The target is a DinB family protein from Bacteroidota.

Target sequence: MTDLKLIIEQLQNNKTTFESLLDGIDDDMKLWKPDPESWCMLEILCHLVDEERLDFRFRAKFILEKPGVIPPPFNPLNWVTEHRYMDQDFEIKRIEFSKERADSLNWLKSLNTPDWNLFFTHPKLGKMTAGYYINNWLAHDYLHIKQIIKRKFDYLKFKSGHNLDYAGTW

The starting binder is an antibody Fv with a heavy chain (HC) and a light chain (LC), each numbered sequentially from its first residue.

Starting binder: VH: EVQLVESGGGLVQPGGSLRLSCAASGFDLSYYSIHWVRQAPGKGLEWVASISTGASRISYADSVKGRFTISADTSKNTAYLQMNSLRAEDTAVYYCARRAVGYYFDDDDDSFYWGQGTLVTVSS VL: DIQMTQSPSSLSASVGDRVTITCRASQSVYNYVAWYQQKPGKAPKLLIYSANFLQSGVPSRFSGSRSGTDFTLTISSLQPEDFATYYCQQLTIGSWTFGQGTKVEIK

Predicted complex (target, then binder):
Amino acid sequence: MTDLKLIIEQLQNNKTTFESLLDGIDDDMKLWKPDPESWCMLEILCHLVDEERLDFRFRAKFILEKPGVIPPPFNPLNWVTEHRYMDQDFEIKRIEFSKERADSLNWLKSLNTPDWNLFFTHPKLGKMTAGYYINNWLAHDYLHIKQIIKRKFDYLKFKSGHNLDYAGTW
Amino acid sequence: EVQLVESGGGLVQPGGSLRLSCAASGFDLSYYSIHWVRQAPGKGLEWVASISTGASRISYADSVKGRFTISADTSKNTAYLQMNSLRAEDTAVYYCARRAVGYYFDDDDDSFYWGQGTLVTVSS
Amino acid sequence: DIQMTQSPSSLSASVGDRVTITCRASQSVYNYVAWYQQKPGKAPKLLIYSANFLQSGVPSRFSGSRSGTDFTLTISSLQPEDFATYYCQQLTIGSWTFGQGTKVEIK
């Protein structure tokens, strides 16, 4: 069951959370990676913008407006290179995320008793409902909030040279 | 359960060819890099090649460039190592290993898995 | 290729000893060095990544450090399960190499 009021409240709270977590990042931290195959803060931020614009908001809206129609395919795994994440400006992308989330919230608030059971049939994944995308949108927020916090924790360990076990373990 | 299973090893003559497979289960290969690492009997570890389909990246060790080709079939969740122009010094246990690509957020503890290895013997 | 020169190639130690193993990179590899433990007949196990980040589940007696192109794995108090072969690895993009290994044996 999809609780639209709860999802709007949490996505709005998460907008503030992301804004706070991404504010005041020093220039070295923006591009720092704990491992060559990890994402830096800039890549995570660019991904959040693209997922908002091209995945969760787009797909939920598409299903509600055109049920049964298969939406255009996309490949978020290719976006790092296709959208040149490492060439993007961090501050511009922060502004873009805040705007995309505000647009998302305005769209969700405009909905009047939407049918979350509307769906399309994905060739590989099967039945994909609007409710599935909305709930996964919120889940996606929490997973990336965790990732950002972990990057900050790892950067603190890197810069300070201290083991941080006194504070606890993940 | 995350598993990596190597297969395709065996005895081959110098100059011959073999294709190794790394079958993945319990995770989607497209979110990870797959690495081939070999270990000759009684010797140390040698990295051979890697593929990251999510990052569109392939790399080879100098010792195998031009002879080995790494690839992946995401529909079969399997990575491959095509080994051509084999030499005696290619005799080793070949491991495949998994490491998370940056898209996948929660993998620090479970991100590095090794298969059991498959033996390749190059001998006349 | 970047060379990783690991030393010593072997050492003998007693339970409770402090053990230090070093690797020198032939050029800068930043922090991108990992350390592995391998026991006979087994696949390697990751201990340390990013030079000094302890992998989850690895005992705190293991630590890593970096000074320029010199990298160190330290076992503060050797335990019976720590007798194994240890490898460093550089992970820079374009060329990945292992050190030749250090066998840690019972004295």

Every structure and every verdict on binding here is computed from a modeled interface, not measured.

## Candidate 1

True or false: H to R at position 35 and F to Y at position 105 in HC, with Y to A at position 32 in LC, are together predicted to strengthen binding to the target.

False; predicted binding gets much weaker, and the template stays as it was. In the template, LC Y32 (CDR-L1) hydrogen-bonds to the backbone of the target's K33 and packs on its D35 and P36. HC H35 only grazes the target's E37, and HC F105 has no steady contact. The model finds no dependable placement for the variant. Alanine at LC 32 cannot supply the lost hydrogen bond or aromatic surface, which may contribute to the drop.

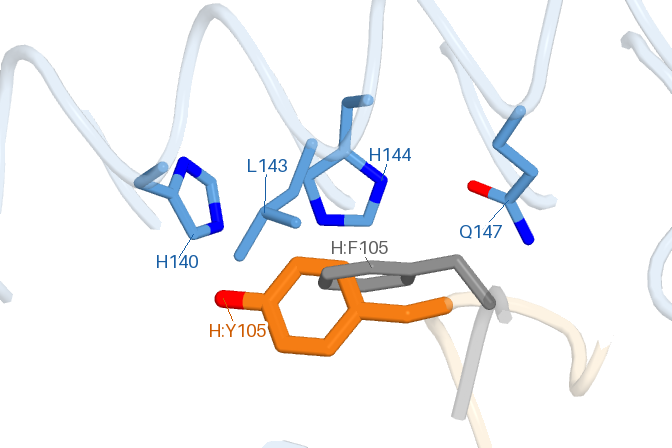
Close-up of HC F to Y at position 105, old side chain gray and new one orange, with the target's H140, L143, H144 and Q147 in blue. Here and below, any dashes link polar atoms that lie close in one sampled model; the text counts only contacts that most of the models share.

## Candidate 2

Could you please describe how the HC variant with A to V at position 55, R to G at position 99 and D to Y at position 108 is predicted to fare against the target compared with the template?

It is predicted to fare about equally, so the template stays. In CDR-H3, R99 gives up its salt bridge with the target's D35, and G99 touches nothing steadily. D108 had paired with the target's K150, close to the like-charged D154; Y108 packs on W170 instead. V55 (CDR-H2) merely brushes L77, while HC Y104 gains a hydrogen bond to H140. The new aromatic contact may offset the lost charge pairs.

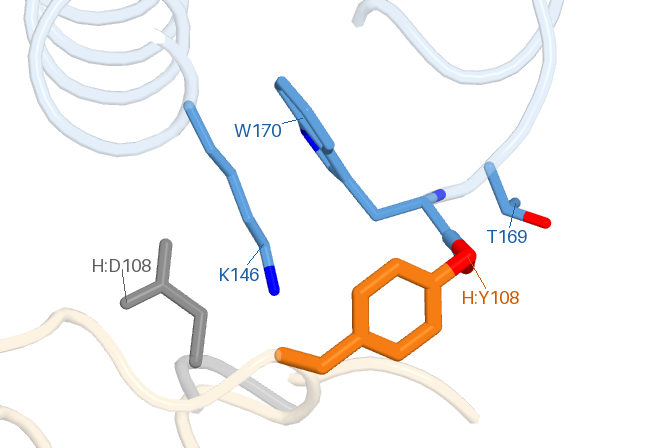
Close-up of HC D to Y at position 108, the old binder laid onto the new pose, with the target's K146, T169 and W170.

## Candidate 3

Does the variant with S to N at position 33 and A to N at position 55 in HC, and F to E at position 53 in LC, hold on to the target more tightly in the prediction?

Seemingly not; its predicted grip loosens greatly, and the template is kept. LC F53 (CDR-L2) packs on the target's W32, D154, K157 and F158, and HC S33 (CDR-H1) hydrogen-bonds to E37. HC A55 has no steady contact. No trustworthy pose emerges for the variant. Glutamate at LC 53 would bring a negative charge to a largely aromatic patch near the acidic D154, a plausible contributor.

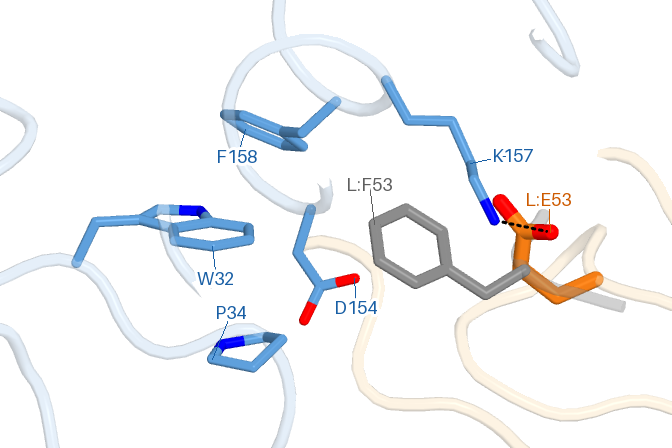
Close-up of LC F to E at position 53, with the target's W32, P34, D154, K157 and F158.

## Candidate 4

True or false: S to N at position 30, A to R at position 100 and F to G at position 105, all in HC, are together predicted to strengthen binding to the target.

False; predicted binding gets weaker, and the template does not change. N30 (CDR-H1) still only grazes the target's L77, as S30 did. In CDR-H3, R100 touches E37 as lightly as A100 did, and G105 lightly meets Q147 where F105 had no steady contact. These contacts do not explain the decline.

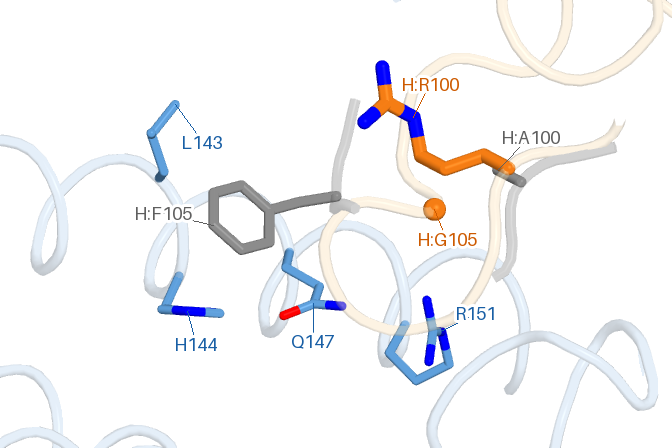
Close-up of HC F to G at position 105 and A to R at position 100, with the target's L143, H144, Q147 and R151.

## Candidate 5

Could you please describe how the HC variant with T to P at position 53, R to S at position 99 and V to P at position 101 is predicted to fare against the target compared with the template?

It is predicted to fare far worse, so the template stays. R99 forms a salt bridge with the target's D35, V101 grazes E37, and T53 (CDR-H2) has no steady contact. The variant has no reliable modeled pose. Serine loses the charge at 99, but candidate 2 also lost it and held level. The two prolines, which restrict the backbone, may matter more.

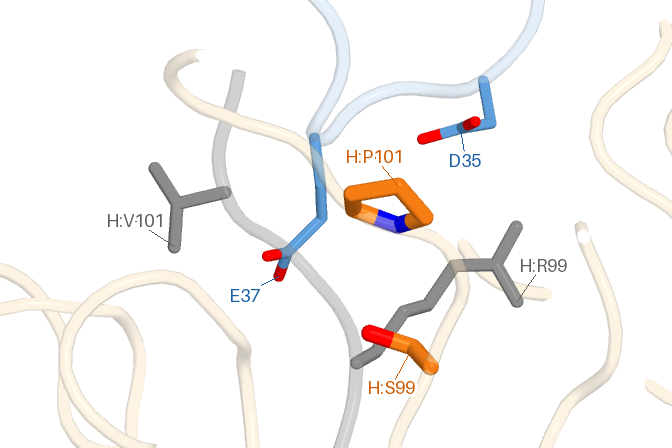
Close-up of HC R to S at position 99 and V to P at position 101, with the target's D35 and E37.

## Candidate 6

Does the HC variant with S to R at position 33, A to L at position 55 and D to S at position 110 hold on to the target more tightly in the prediction?

Seemingly yes; it is predicted to bind better and becomes the template. At 33, a salt bridge with the target's E37 replaces serine's hydrogen bond. L55 now packs on L77, though HC Y31 lets go of that residue. Position 110 (CDR-H3) has no steady contact before or after. The backbones of HC G54 and LC G94 gain hydrogen bonds to N75 and E37. Arginine's charge suits E37 and leucine's greasy side chain suits L77, which may explain the gain.

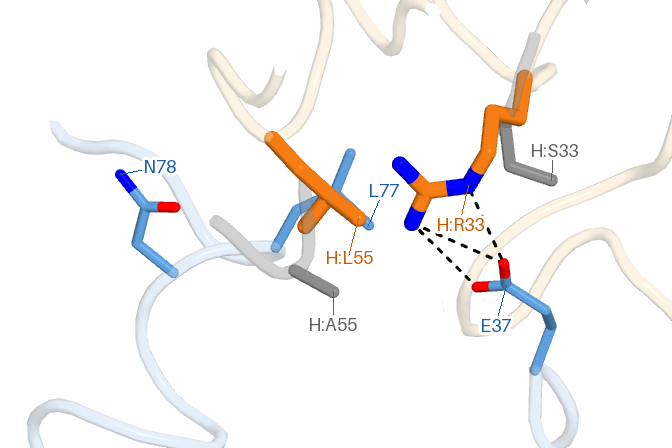
Close-up of HC S to R at position 33 and A to L at position 55, with the target's E37, L77 and N78.

## Candidate 7

True or false: G to S at position 102 in HC, with Y to V at position 49 and L to A at position 91 in LC, are together predicted to strengthen binding to the target.

False; predicted binding gets much weaker, and candidate 6 remains the template. HC G102 loses its backbone-to-backbone hydrogen bond with the target's E37; S102 just skims E37 and S38. LC V49, in the framework, brushes P34 rather than K157, while A91 (CDR-L3) packs on P36. LC Y32 also loses its hydrogen bond to K33's backbone. Those two lost hydrogen bonds may outweigh the small packing gains.

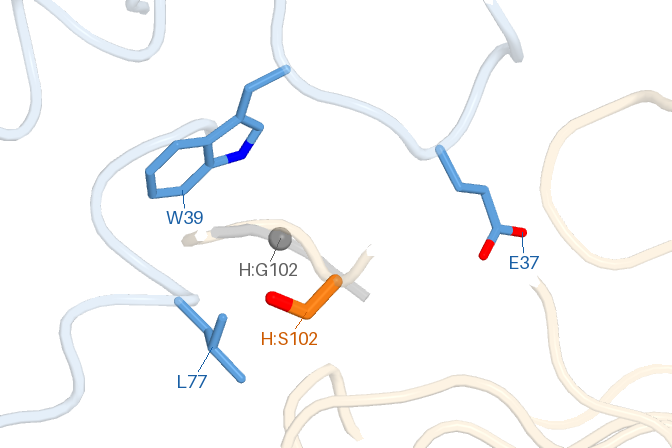
Close-up of HC G to S at position 102, with the target's E37, W39 and L77.

## Candidate 8

Could you please describe how the variant with I to T at position 58 and R to K at position 99 in HC, and N to L at position 31 in LC, is predicted to fare against the target compared with the template?

It is predicted to fare better and becomes the template. LC N31 (CDR-L1) only grazed the target's F158; L31 packs on W32, P34 and F158. HC K99 keeps the salt bridge with D35 but not arginine's packing, and position 58 (CDR-H2) stays without steady contact. HC Y103's backbone gains a hydrogen bond to Q147, while LC G94's to E37 disappears. Leucine's nonpolar side chain suits its new neighbors, a likely contributor.

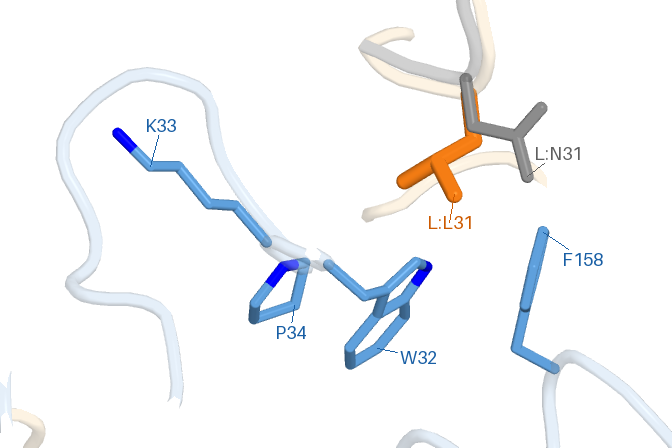
Close-up of LC N to L at position 31, with the target's W32, K33, P34 and F158.

## Candidate 9

Does the HC variant with R to G at position 33, Y to I at position 103 and Y to K at position 104 hold on to the target more tightly in the prediction?

Seemingly not; its predicted grip loosens greatly, and candidate 8 stays the template. G33 drops the salt bridge with the target's E37. I103 still packs on W39 and H47 and adds P76 and L77, but its backbone hydrogen bond to Q147 goes; G102's backbone picks one up. K104 grazes Q147, as Y104 did. LC Y30 also loses its hydrogen bond to W32. The missing charge pair at 33 may weigh more than isoleucine's extra packing.

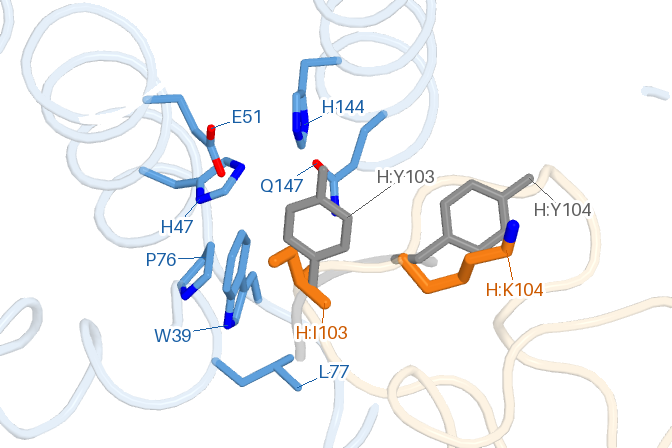
Close-up of HC Y to I at position 103 and Y to K at position 104, with the target's W39, H47, E51, P76, L77, H144 and Q147.

## Candidate 10

True or false: Y to L at position 103 in HC, with Y to H at position 32 and S to V at position 50 in LC, are together predicted to strengthen binding to the target.

False; predicted binding gets much weaker, and the template is unchanged. HC L103 packs on the target's W39, P76 and L77, but loses H47 and the backbone hydrogen bond to Q147. LC H32 keeps D35 and P36 yet loses P34 and the hydrogen bond to K33's backbone. LC V50 (CDR-L2) packs on P34, where S50 hydrogen-bonded to its backbone. Valine's nonpolar side chain cannot replace that bond, one possible cost among several.

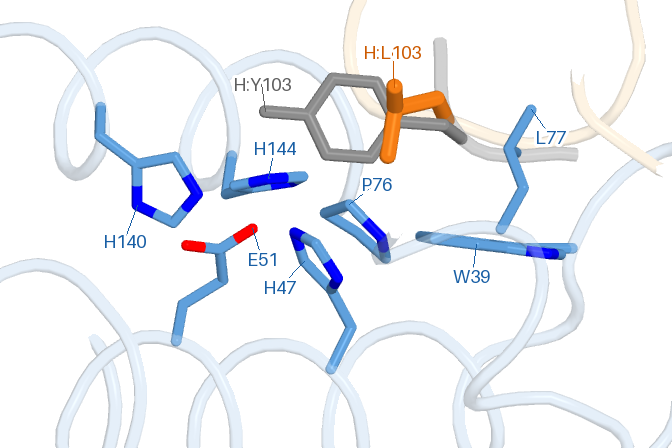
Close-up of HC Y to L at position 103, with the target's W39, H47, E51, P76, L77, H140 and H144.

## Candidate 11

Could you please describe how the variant with A to R at position 100 in HC, and Y to G at position 30 and L to N at position 31 in LC, is predicted to fare against the target compared with the template?

It is predicted to fare far worse, and the template holds. LC Y30 hydrogen-bonds to the target's W32 and packs on F158; G30 does neither. LC N31 keeps F158 but loses W32 and P34. HC R100 still only grazes E37. Removing one side chain and making its neighbor polar leaves less nonpolar contact, which may explain much of the fall.

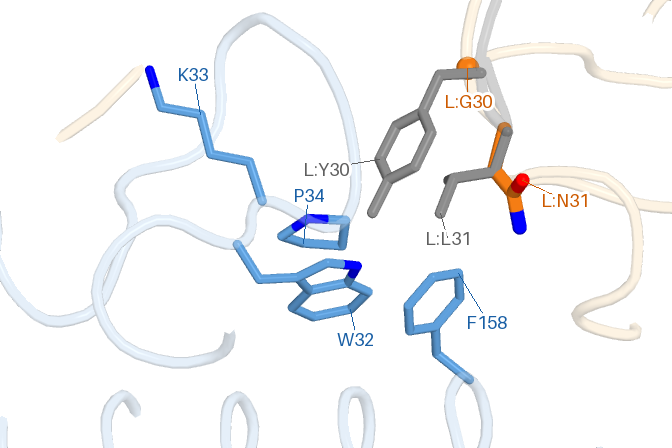
Close-up of LC L to N at position 31 and Y to G at position 30, with the target's W32, K33, P34 and F158.

## Candidate 12

Does the variant with S to N at position 52 and S to N at position 111 in HC, and T to S at position 92 in LC, hold on to the target more tightly in the prediction?

Seemingly not; its predicted grip stays similar, and the template is retained. Neither HC position has steady contact before or after, and LC S92 (CDR-L3) brushes the target's P36 and E37 just as T92 did. Elsewhere in HC, L55 packs on N78, V101 packs on E37 and D108 pairs with K150, while G54's backbone loses its hydrogen bond to N75. Edits this mild, away from firm contacts, fit a level result.

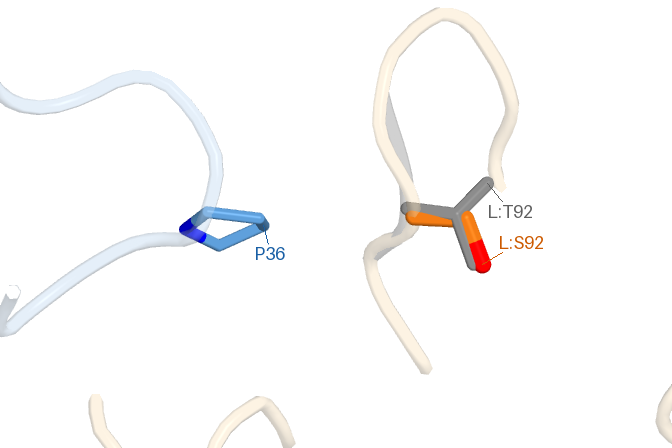
Close-up of LC T to S at position 92, with the target's P36.

## Candidate 13

True or false: A to G at position 100 and S to N at position 111 in HC, with T to L at position 92 in LC, are together predicted to strengthen binding to the target.

True; predicted binding improves, and this becomes the template. The edited residues do little directly: G100 loses a light touch on the target's E37, N111 touches nothing steadily, and L92 only brushes P36. But the pose shifts. HC K99 adds a salt bridge with E37, and V101 packs on D35 and E37. In exchange, G102 loses its backbone hydrogen bond with E37, and Y103 leaves W39 and H47. The gain may come from this rearrangement, but the contacts do not show which edit drives it.

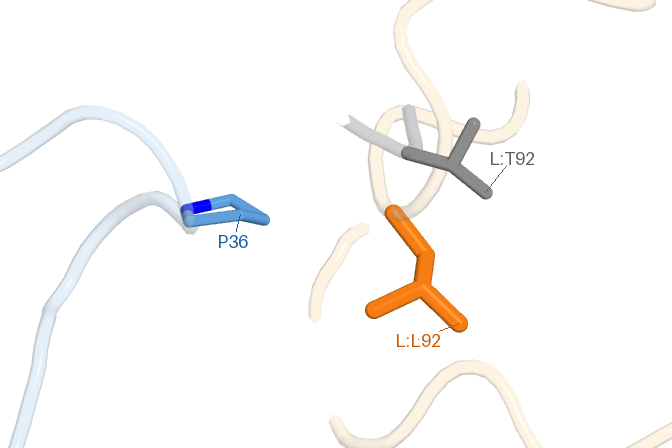
Close-up of LC T to L at position 92, with the target's P36.

## Candidate 14

Could you please describe how the variant with R to E at position 33 in HC, and Y to Q at position 32 and Y to R at position 49 in LC, is predicted to fare against the target compared with the template?

It is predicted to fare far worse, so candidate 13 remains the template. HC R33 pairs with the target's E37. LC Y32 hydrogen-bonds to K33's backbone and packs on P34, D35 and P36, while LC Y49 grazes K157. The variant yields no dependable pose. Glutamate at HC 33 would set a negative charge against E37's own, a likely contributor.

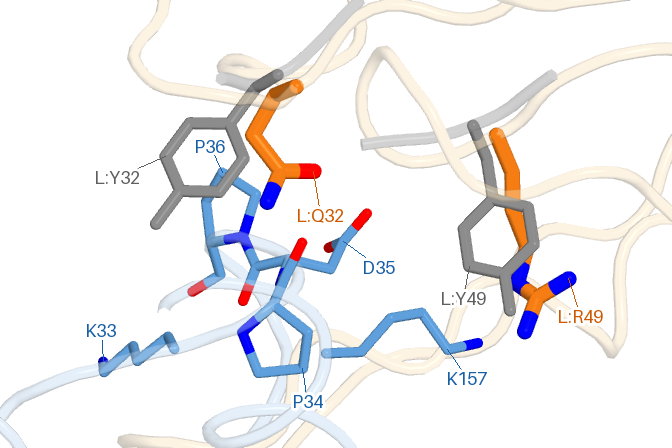
Close-up of LC Y to Q at position 32 and Y to R at position 49, the variant laid onto the earlier design's pose, with the target's K33, P34, D35, P36 and K157.

## The best design

Candidate 13 is the best overall, and is predicted to bind far better than the starting binder.

Final binder: VH: EVQLVESGGGLVQPGGSLRLSCAASGFDLSYYRIHWVRQAPGKGLEWVASISTGLSRTSYADSVKGRFTISADTSKNTAYLQMNSLRAEDTAVYYCARKGVGYYFDDDDSNFYWGQGTLVTVSS VL: DIQMTQSPSSLSASVGDRVTITCRASQSVYLYVAWYQQKPGKAPKLLIYSANFLQSGVPSRFSGSRSGTDFTLTISSLQPEDFATYYCQQLLIGSWTFGQGTKVEIK

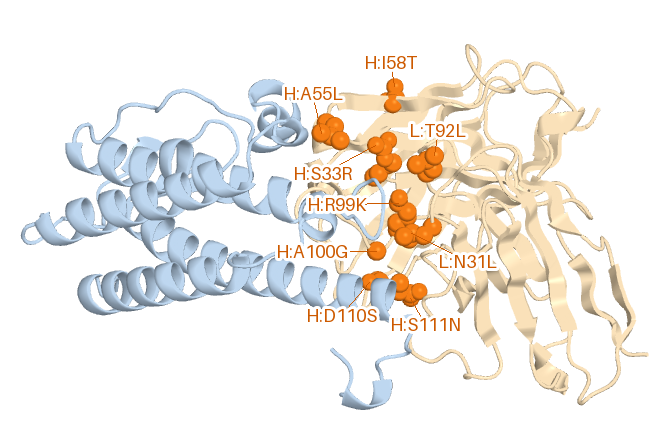
The whole final complex, target pale blue and binder pale orange, with side chains that differ from the start as orange spheres.

## What this target wants from a binder

The predictions favor positive charge facing the target's acidic D35 and E37. HC 33 does best as R; N, G and E all appear in losing groups. K99 serves both acids in the final model, though candidate 2 shows that losing charge there can be offset.

They also favor nonpolar or aromatic side chains against W32, P34, L77 and F158: L at HC 55, L at LC 31, and F at LC 53. LC Y30 and Y32 combine packing with hydrogen bonds, and every replacement tried at either belongs to a losing group. S at LC 50 keeps a hydrogen bond to P34's backbone. In CDR-H3, Y103, Y104 and F105 pack along the helices, and small residues suit position 100 better than R.

What to avoid is acid at HC 33 or LC 53, and proline at HC 53 and 101. Because edits came in groups, each of these single-position lessons remains an inference.